# Side-chain changes in a minibinder against an ASCH domain protein

The target was an ASCH domain protein: MKQITLTDSNFKKLGKLKKSTIRLGVKDYMVGRTEIVNVETHEKVPCFIRNIELITVRELDHCHAMRDGFHSLGELLKELRKHYGTLKPDDWVTVVSFSAKTPKPYGDTP

The starting design was a 71-residue minibinder: GIVLMIPSKRMTVTLDDDTRTITVLSKRTGETRQYDRRGAKRRPSERELEAAGNAILANMDARAARKAAAQ

Here is the predicted structure of the unmutated complex.
Amino acid sequence: MKQITLTDSNFKKLGKLKKSTIRLGVKDYMVGRTEIVNVETHEKVPCFIRNIELITVRELDHCHAMRDGFHSLGELLKELRKHYGTLKPDDWVTVVSFSAKTPKPYGDTP
Amino acid sequence: GIVLMIPSKRMTVTLDDDTRTITVLSKRTGETRQYDRRGAKRRPSERELEAAGNAILANMDARAARKAAAQ
């Protein structure tokens, strides 16, 4: 099963509001069990992919941004441009919606 | 119902307004893939749908090749 890979900053949002990830292009994800992997720390959490949506960059909206863990569409688009460079309005994006186990808090508990 | 259908030698790509899905059927393997379009704000053109279908089929073929090589 194809894993979901996230940066550390995005991985840490899994305990809060992040319930999806958005990828440029047509990506081969499938509904079912997999893991989310923090690409910086290699920490993994189990997840279940519930839905795979194929829309264009132009069709991303505020709701997509909030589910992805951002406060606005502008924030989401800025982050996507940071990762992928130029985003054309008609480029396909794959929106992967999931239920993930909350990552453990860092071991700061006394 | 199906509102766009693009048949070819290698695949059939459909867009269904009732289920709000794109479906690709590989003619080589009989396998299908479905992608949700509930967040879409417009119907893709035939050219756009065909391009998505080609990318989906390529993914299906690559996955099948990896599975065969693992056996």

Nothing was measured in a laboratory; every structure and outcome was a computed prediction.

## The paired strand, the following loop and the helix

Variant 1 carried p.Asp36Glu and was predicted to match the incumbent, the best design so far, as a binder. Asp36, in the binder's fourth strand, formed backbone hydrogen bonds with target Ile52 and Leu54. Glutamate kept these but lost a hydrogen bond to target Asn51. Backbone pairing can survive a side-chain swap, which may explain the tolerance here. The starting design was retained.

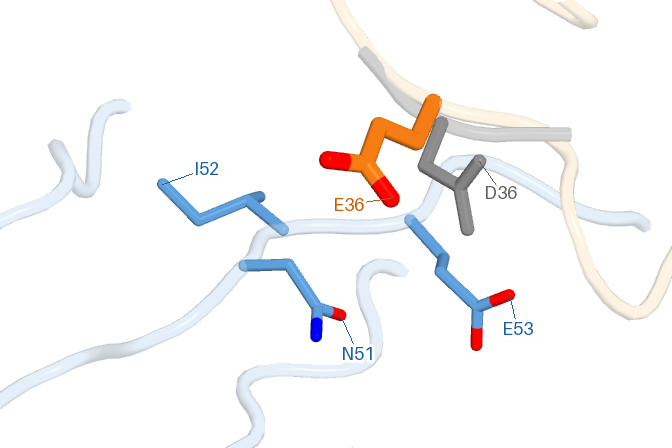
The p.Asp36Glu change, with the old side chain gray, the new one orange, and target Asn51, Ile52 and Glu53 blue. The close-ups each come from a single predicted structure, whose polar contacts are dashed; the discussion ignores those that don't recur across predictions.

Variant 2 combined p.Lys41Arg and p.Asn59Met, and the computed verdict was much poorer binding. In the binder's loop, Lys41 had rested against target Glu59 and formed a salt bridge with Asp61; arginine, though also positive, made only a hydrogen bond to the Glu59 backbone. In the helix, Met59 traded a hydrogen bond to the backbone of target Val26 for wider packing across Val26, Lys27 and Asp28. Neither change could be blamed alone, and both were dropped.

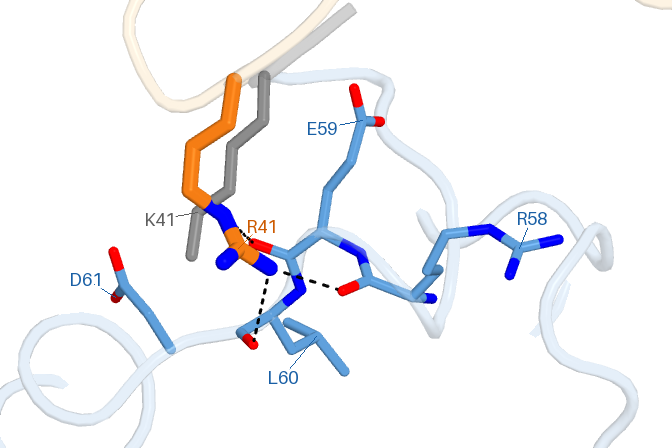
The p.Lys41Arg change beside target Arg58, Glu59, Leu60 and Asp61.

Under variant 3, p.Pro44Val with p.Ala55Leu, the predicted interaction was essentially unaffected. Binder loop position 44 still only grazed target Trp92, and helix residue Leu55 lay against target Val26 as alanine had, its extra bulk finding no new partner. Binder Arg42 lost its salt bridge to target Asp90 but also escaped the like charge of Arg58. The incumbent stayed.

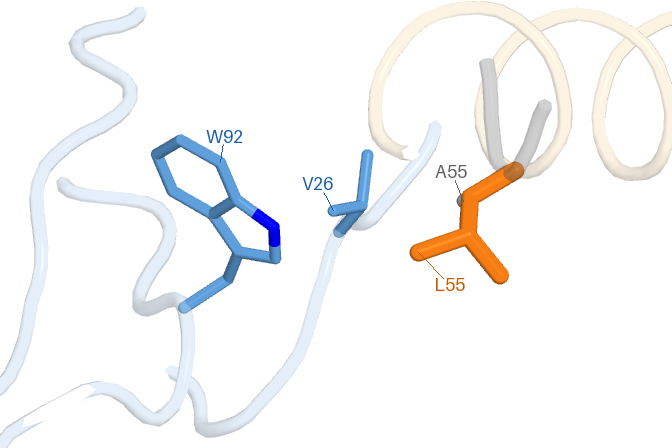
The p.Ala55Leu change with target Val26 and Trp92.

Variant 4, bearing p.Glu48Ile and p.Ile56Pro, was expected to bind far less avidly than the incumbent. On the binder's helix, Glu48 had sat near target Asp90, and Ile56 had covered target Val26. The variant could not be placed reliably, so its contacts were unknown. Proline lacks the amide hydrogen that helical bonding needs and may have distorted the helix, although the other change could also have contributed.

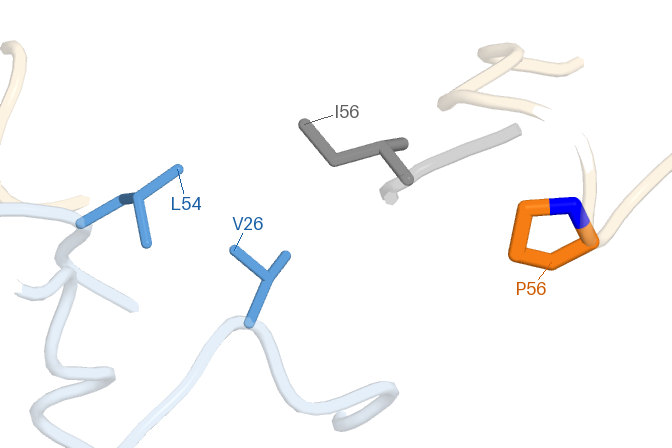
The p.Ile56Pro change, laid onto the earlier design's pose, with target Val26 and Leu54.

In variant 5, p.Lys41Glu appeared to impair modelled binding severely. The salt bridge to target Asp61 disappeared, Glu41 scarcely reached target Glu59, and neighbouring binder Arg42 lost its backbone hydrogen bond to Glu59. A negative charge facing two acidic residues probably pushed the loop away.

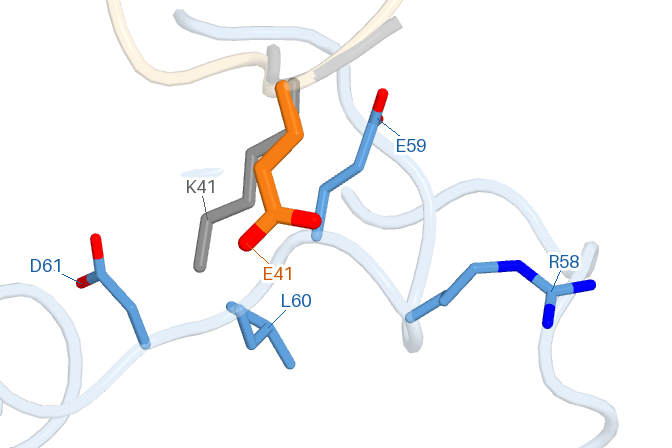
The p.Lys41Glu change beside target Arg58, Glu59, Leu60 and Asp61.

For variant 6, p.Arg42Lys, the prediction read as a probable loss in affinity. Binder Arg42 had formed a salt bridge with target Asp90 and a backbone hydrogen bond with Glu59, whereas lysine merely brushed Glu59. Binder Lys41 also lost its bridge to target Asp61. Since the charge was conserved, arginine's longer reach and broad guanidinium group seemed to help seat the loop.

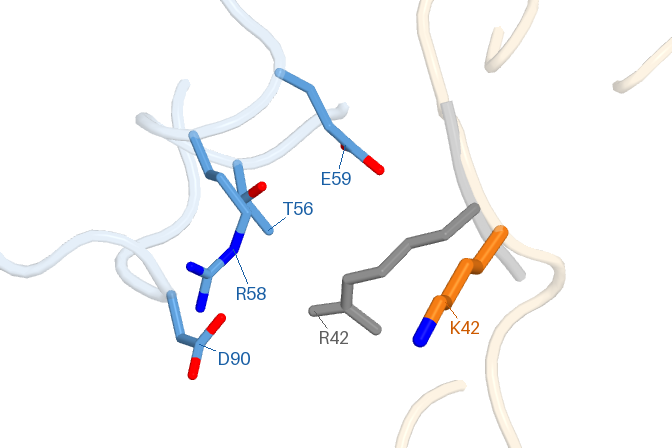
The p.Arg42Lys change among target Thr56, Arg58, Glu59 and Asp90.

Variant 7 paired p.Lys41Glu with p.Arg63Glu, and the incumbent was predicted to remain by far the better binder. The loop shed contacts much as in variant 5. On the helix, binder Arg63 had leaned on target Met30, while Glu63 instead brought a negative charge near target Asp28. Both changes plausibly caused repulsion, but the first had been very costly alone, leaving the share of the second uncertain.

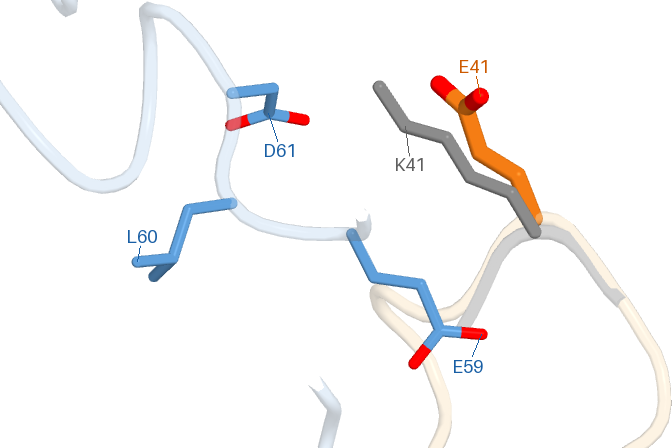
The p.Lys41Glu change with target Glu59, Leu60 and Asp61.

## The sheet and the helix around target Leu54 and Val26

Variant 8 introduced p.Ile22Val, and computed binding held about steady. Ile22, in the binder's third strand, had only skimmed target Leu54, and the shorter valine made no lasting contact. So marginal a contact apparently contributed little. The change was not kept.

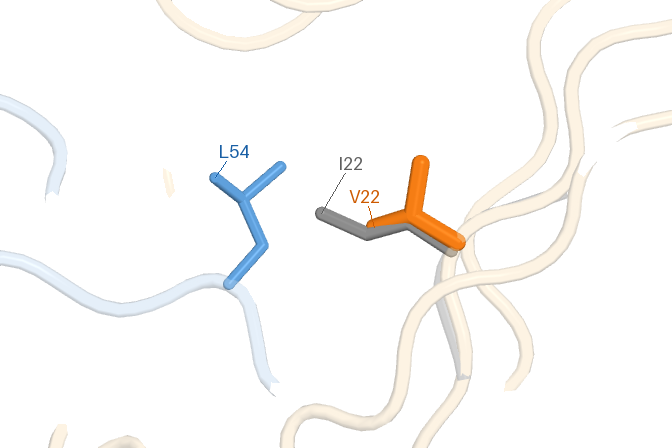
The p.Ile22Val change near target Leu54.

Under variant 9, p.Asn59Phe, interaction with the target was predicted to be favoured. This helix position gave up its hydrogen bond to the backbone of target Val26, and the new ring spread across Val26, Lys27 and Asp28. Broad, rigid packing probably outweighed the lost bond. Elsewhere, binder Arg33 gained a hydrogen bond to the backbone of target Tyr29, binder Pro44 replaced Arg37 against target Trp92, and binder Lys41 lost its bridge to target Asp61. This variant became the incumbent.

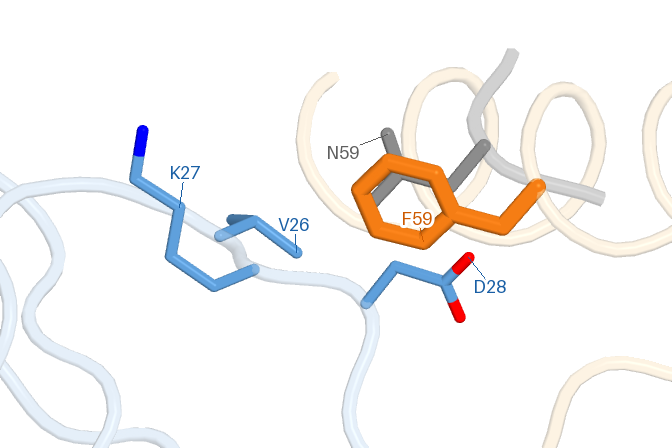
The p.Asn59Phe change with target Val26, Lys27 and Asp28.

Variant 10 repeated p.Asp36Glu, now alongside Phe59, and was expected to bind less avidly than the incumbent. Again the backbone pairing survived while the hydrogen bond to target Asn51 was lost. The contacts did not explain why a formerly neutral change now carried a cost, but the comparison showed that an outcome could depend on the rest of the binder.

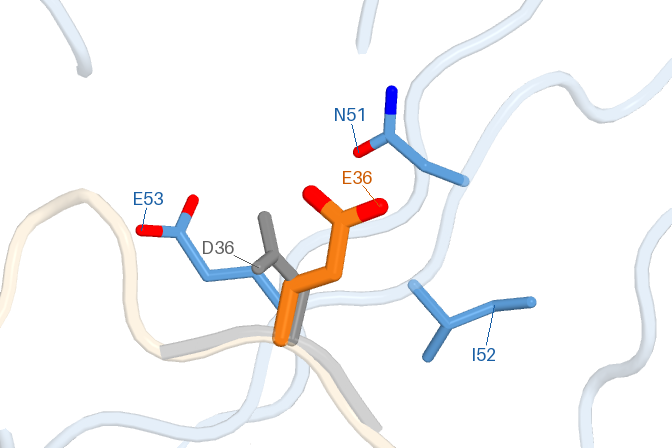
The p.Asp36Glu change beside target Asn51, Ile52 and Glu53.

In variant 11, p.Glu48Phe appeared to weaken predicted binding greatly. Removing a binder acid from beside target Asp90 might have relieved repulsion, yet no dependable arrangement of the complex emerged, leaving no contacts to explain the loss. Both variants with a hydrophobic residue at position 48 had ended this way, suggesting that this helix site preferred a polar one.

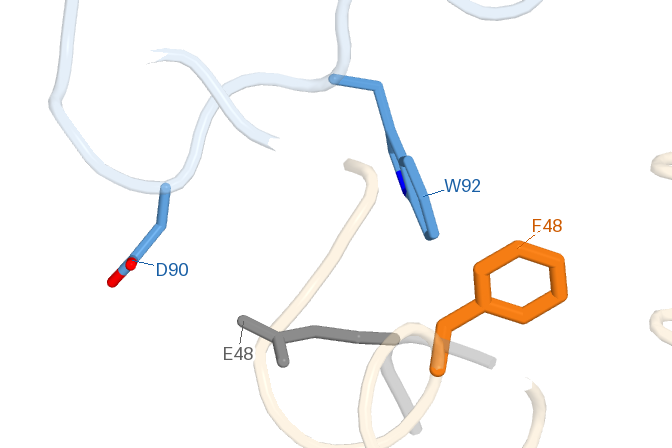
The p.Glu48Phe change with target Asp90 and Trp92.

## An outlying loop and the helix face

For variant 12, p.Arg28Lys, the prediction suggested no real difference in affinity. Neither residue at this binder loop position held a contact with the target, and the charge was conserved. Binder Arg37 returned to target Trp92 without evident benefit, and the incumbent stood.

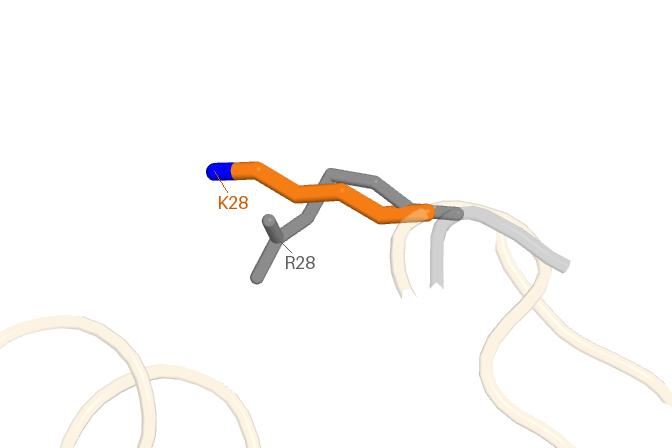
The p.Arg28Lys change, with no target residue close enough to be drawn.

Variant 13 carried p.Phe59Lys, which left the incumbent much the better binder in the prediction. Lysine still touched target Asp28 but lost the ring's packing against Val26 and Lys27, and set its positive charge near that of Lys27. Other losses included the salt bridge from binder Arg37 to target Glu59. Reduced packing and repulsion probably acted together.

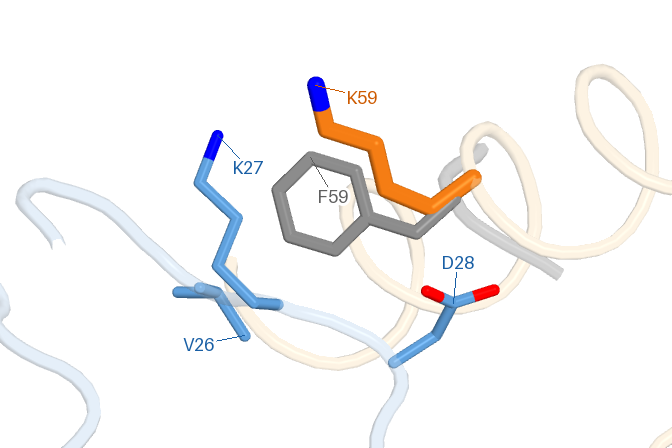
The p.Phe59Lys change, with the old binder laid onto the new pose, beside target Val26, Lys27 and Asp28.

## The loop and sheet facing target Glu59 and Leu54

Variant 14 introduced p.Ala40Phe, and the computed verdict was sharply worsened binding. Binder Ala40 had sat in the loop, just within reach of target Glu53, Ile55 and Glu59. With phenylalanine, the binder's position on the target was uncertain. The ring may have been too large for the space, although no contacts were available to confirm this.

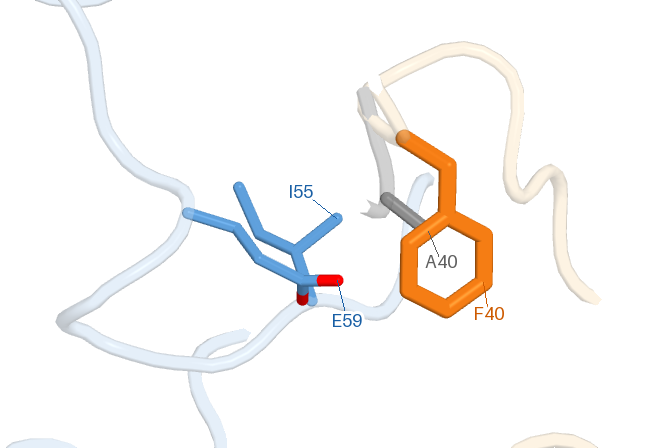
The p.Ala40Phe change with target Ile55 and Glu59.

Under variant 15, p.Ala40Ser with p.Lys41Phe, the modelled interaction was disfavoured. Ser40 gained a hydrogen bond to target Glu59, but Phe41 lost the backbone hydrogen bond and packing that lysine had made there. New contacts from binder Arg37 and Glu48 to target Trp92 did not compensate. Removing a positive charge near an acid was a plausible cause, though the two changes were not separated.

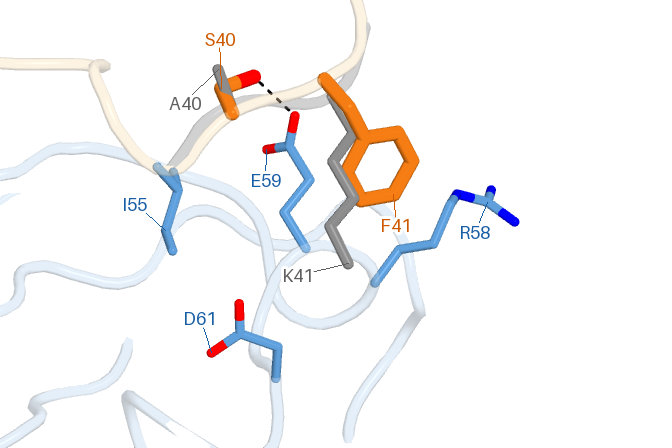
The p.Ala40Ser and p.Lys41Phe changes among target Ile55, Arg58, Glu59 and Asp61.

Variant 16, with p.Ala40Gln and p.Ala55Glu, was expected to bind less avidly than the incumbent. Gln40 settled against target Ile55 and Glu59, and Glu55 maintained contact with target Val26, so the contacts offered no clear explanation. Crowding in the loop or a charge beside nonpolar valine could each have been responsible.

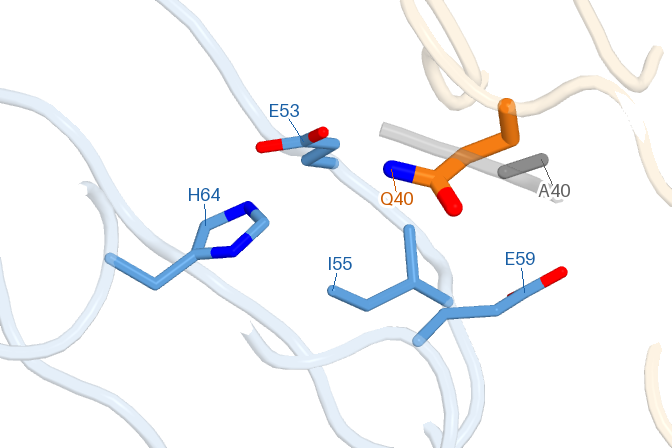
The p.Ala40Gln change among target Glu53, Ile55, Glu59 and His64.

In variant 17, p.Met5Arg and p.Ile22Phe together appeared to improve predicted binding. Position 5, in the binder's first strand, had no persistent target contact before or after. Phe22 packed against target Leu54, which isoleucine had hardly reached, while binder Arg37 lost its salt bridge to target Glu59. Fuller hydrophobic contact was a plausible reason for the gain, but neither change was tested alone. Both were carried forward.

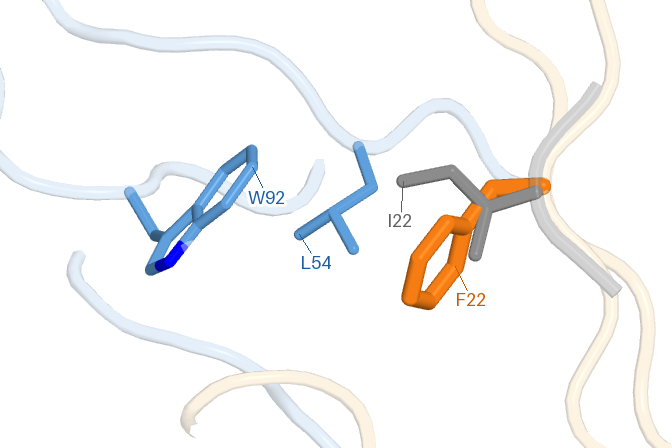
The p.Ile22Phe change with target Leu54 and Trp92.

## The interface as a whole

Variant 17 was the best design overall. It carried p.Met5Arg, p.Ile22Phe and p.Asn59Phe, had a confidently modelled interface, and was predicted to bind better than the starting design.

Its sequence was: GIVLRIPSKRMTVTLDDDTRTFTVLSKRTGETRQYDRRGAKRRPSERELEAAGNAILAFMDARAARKAAAQ

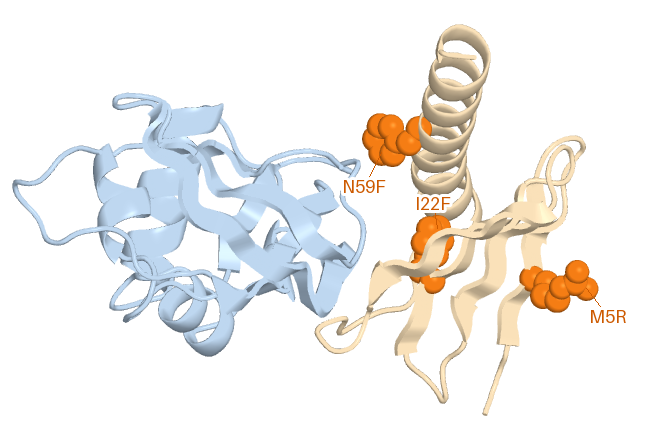
The final complex, with the target pale blue, the binder pale orange, and side chains that differ from the start as orange spheres.

The predictions favoured a binder that paired a strand with target Ile52 and Leu54, preferably through aspartate at position 36. Nearby, binder Arg33 formed a salt bridge with target Asp28 and binder Tyr35 lay against target Ile52 and Leu54, though neither was varied. On the helix, position 59 did best with an aromatic ring across target Val26, Lys27 and Asp28. Phenylalanine at binder position 22, against target Leu54, was favoured in company with Arg5. The loop facing target Glu59 and Asp90 did best with a small Ala40 followed by positive Lys41 and Arg42.

The predictions argued against an acid at binder position 41, lysine at 42 or 59, and phenylalanine at 40 or 48. Proline within the helix and acids at 55 or 63 were also suspect, although each was seen only alongside another change.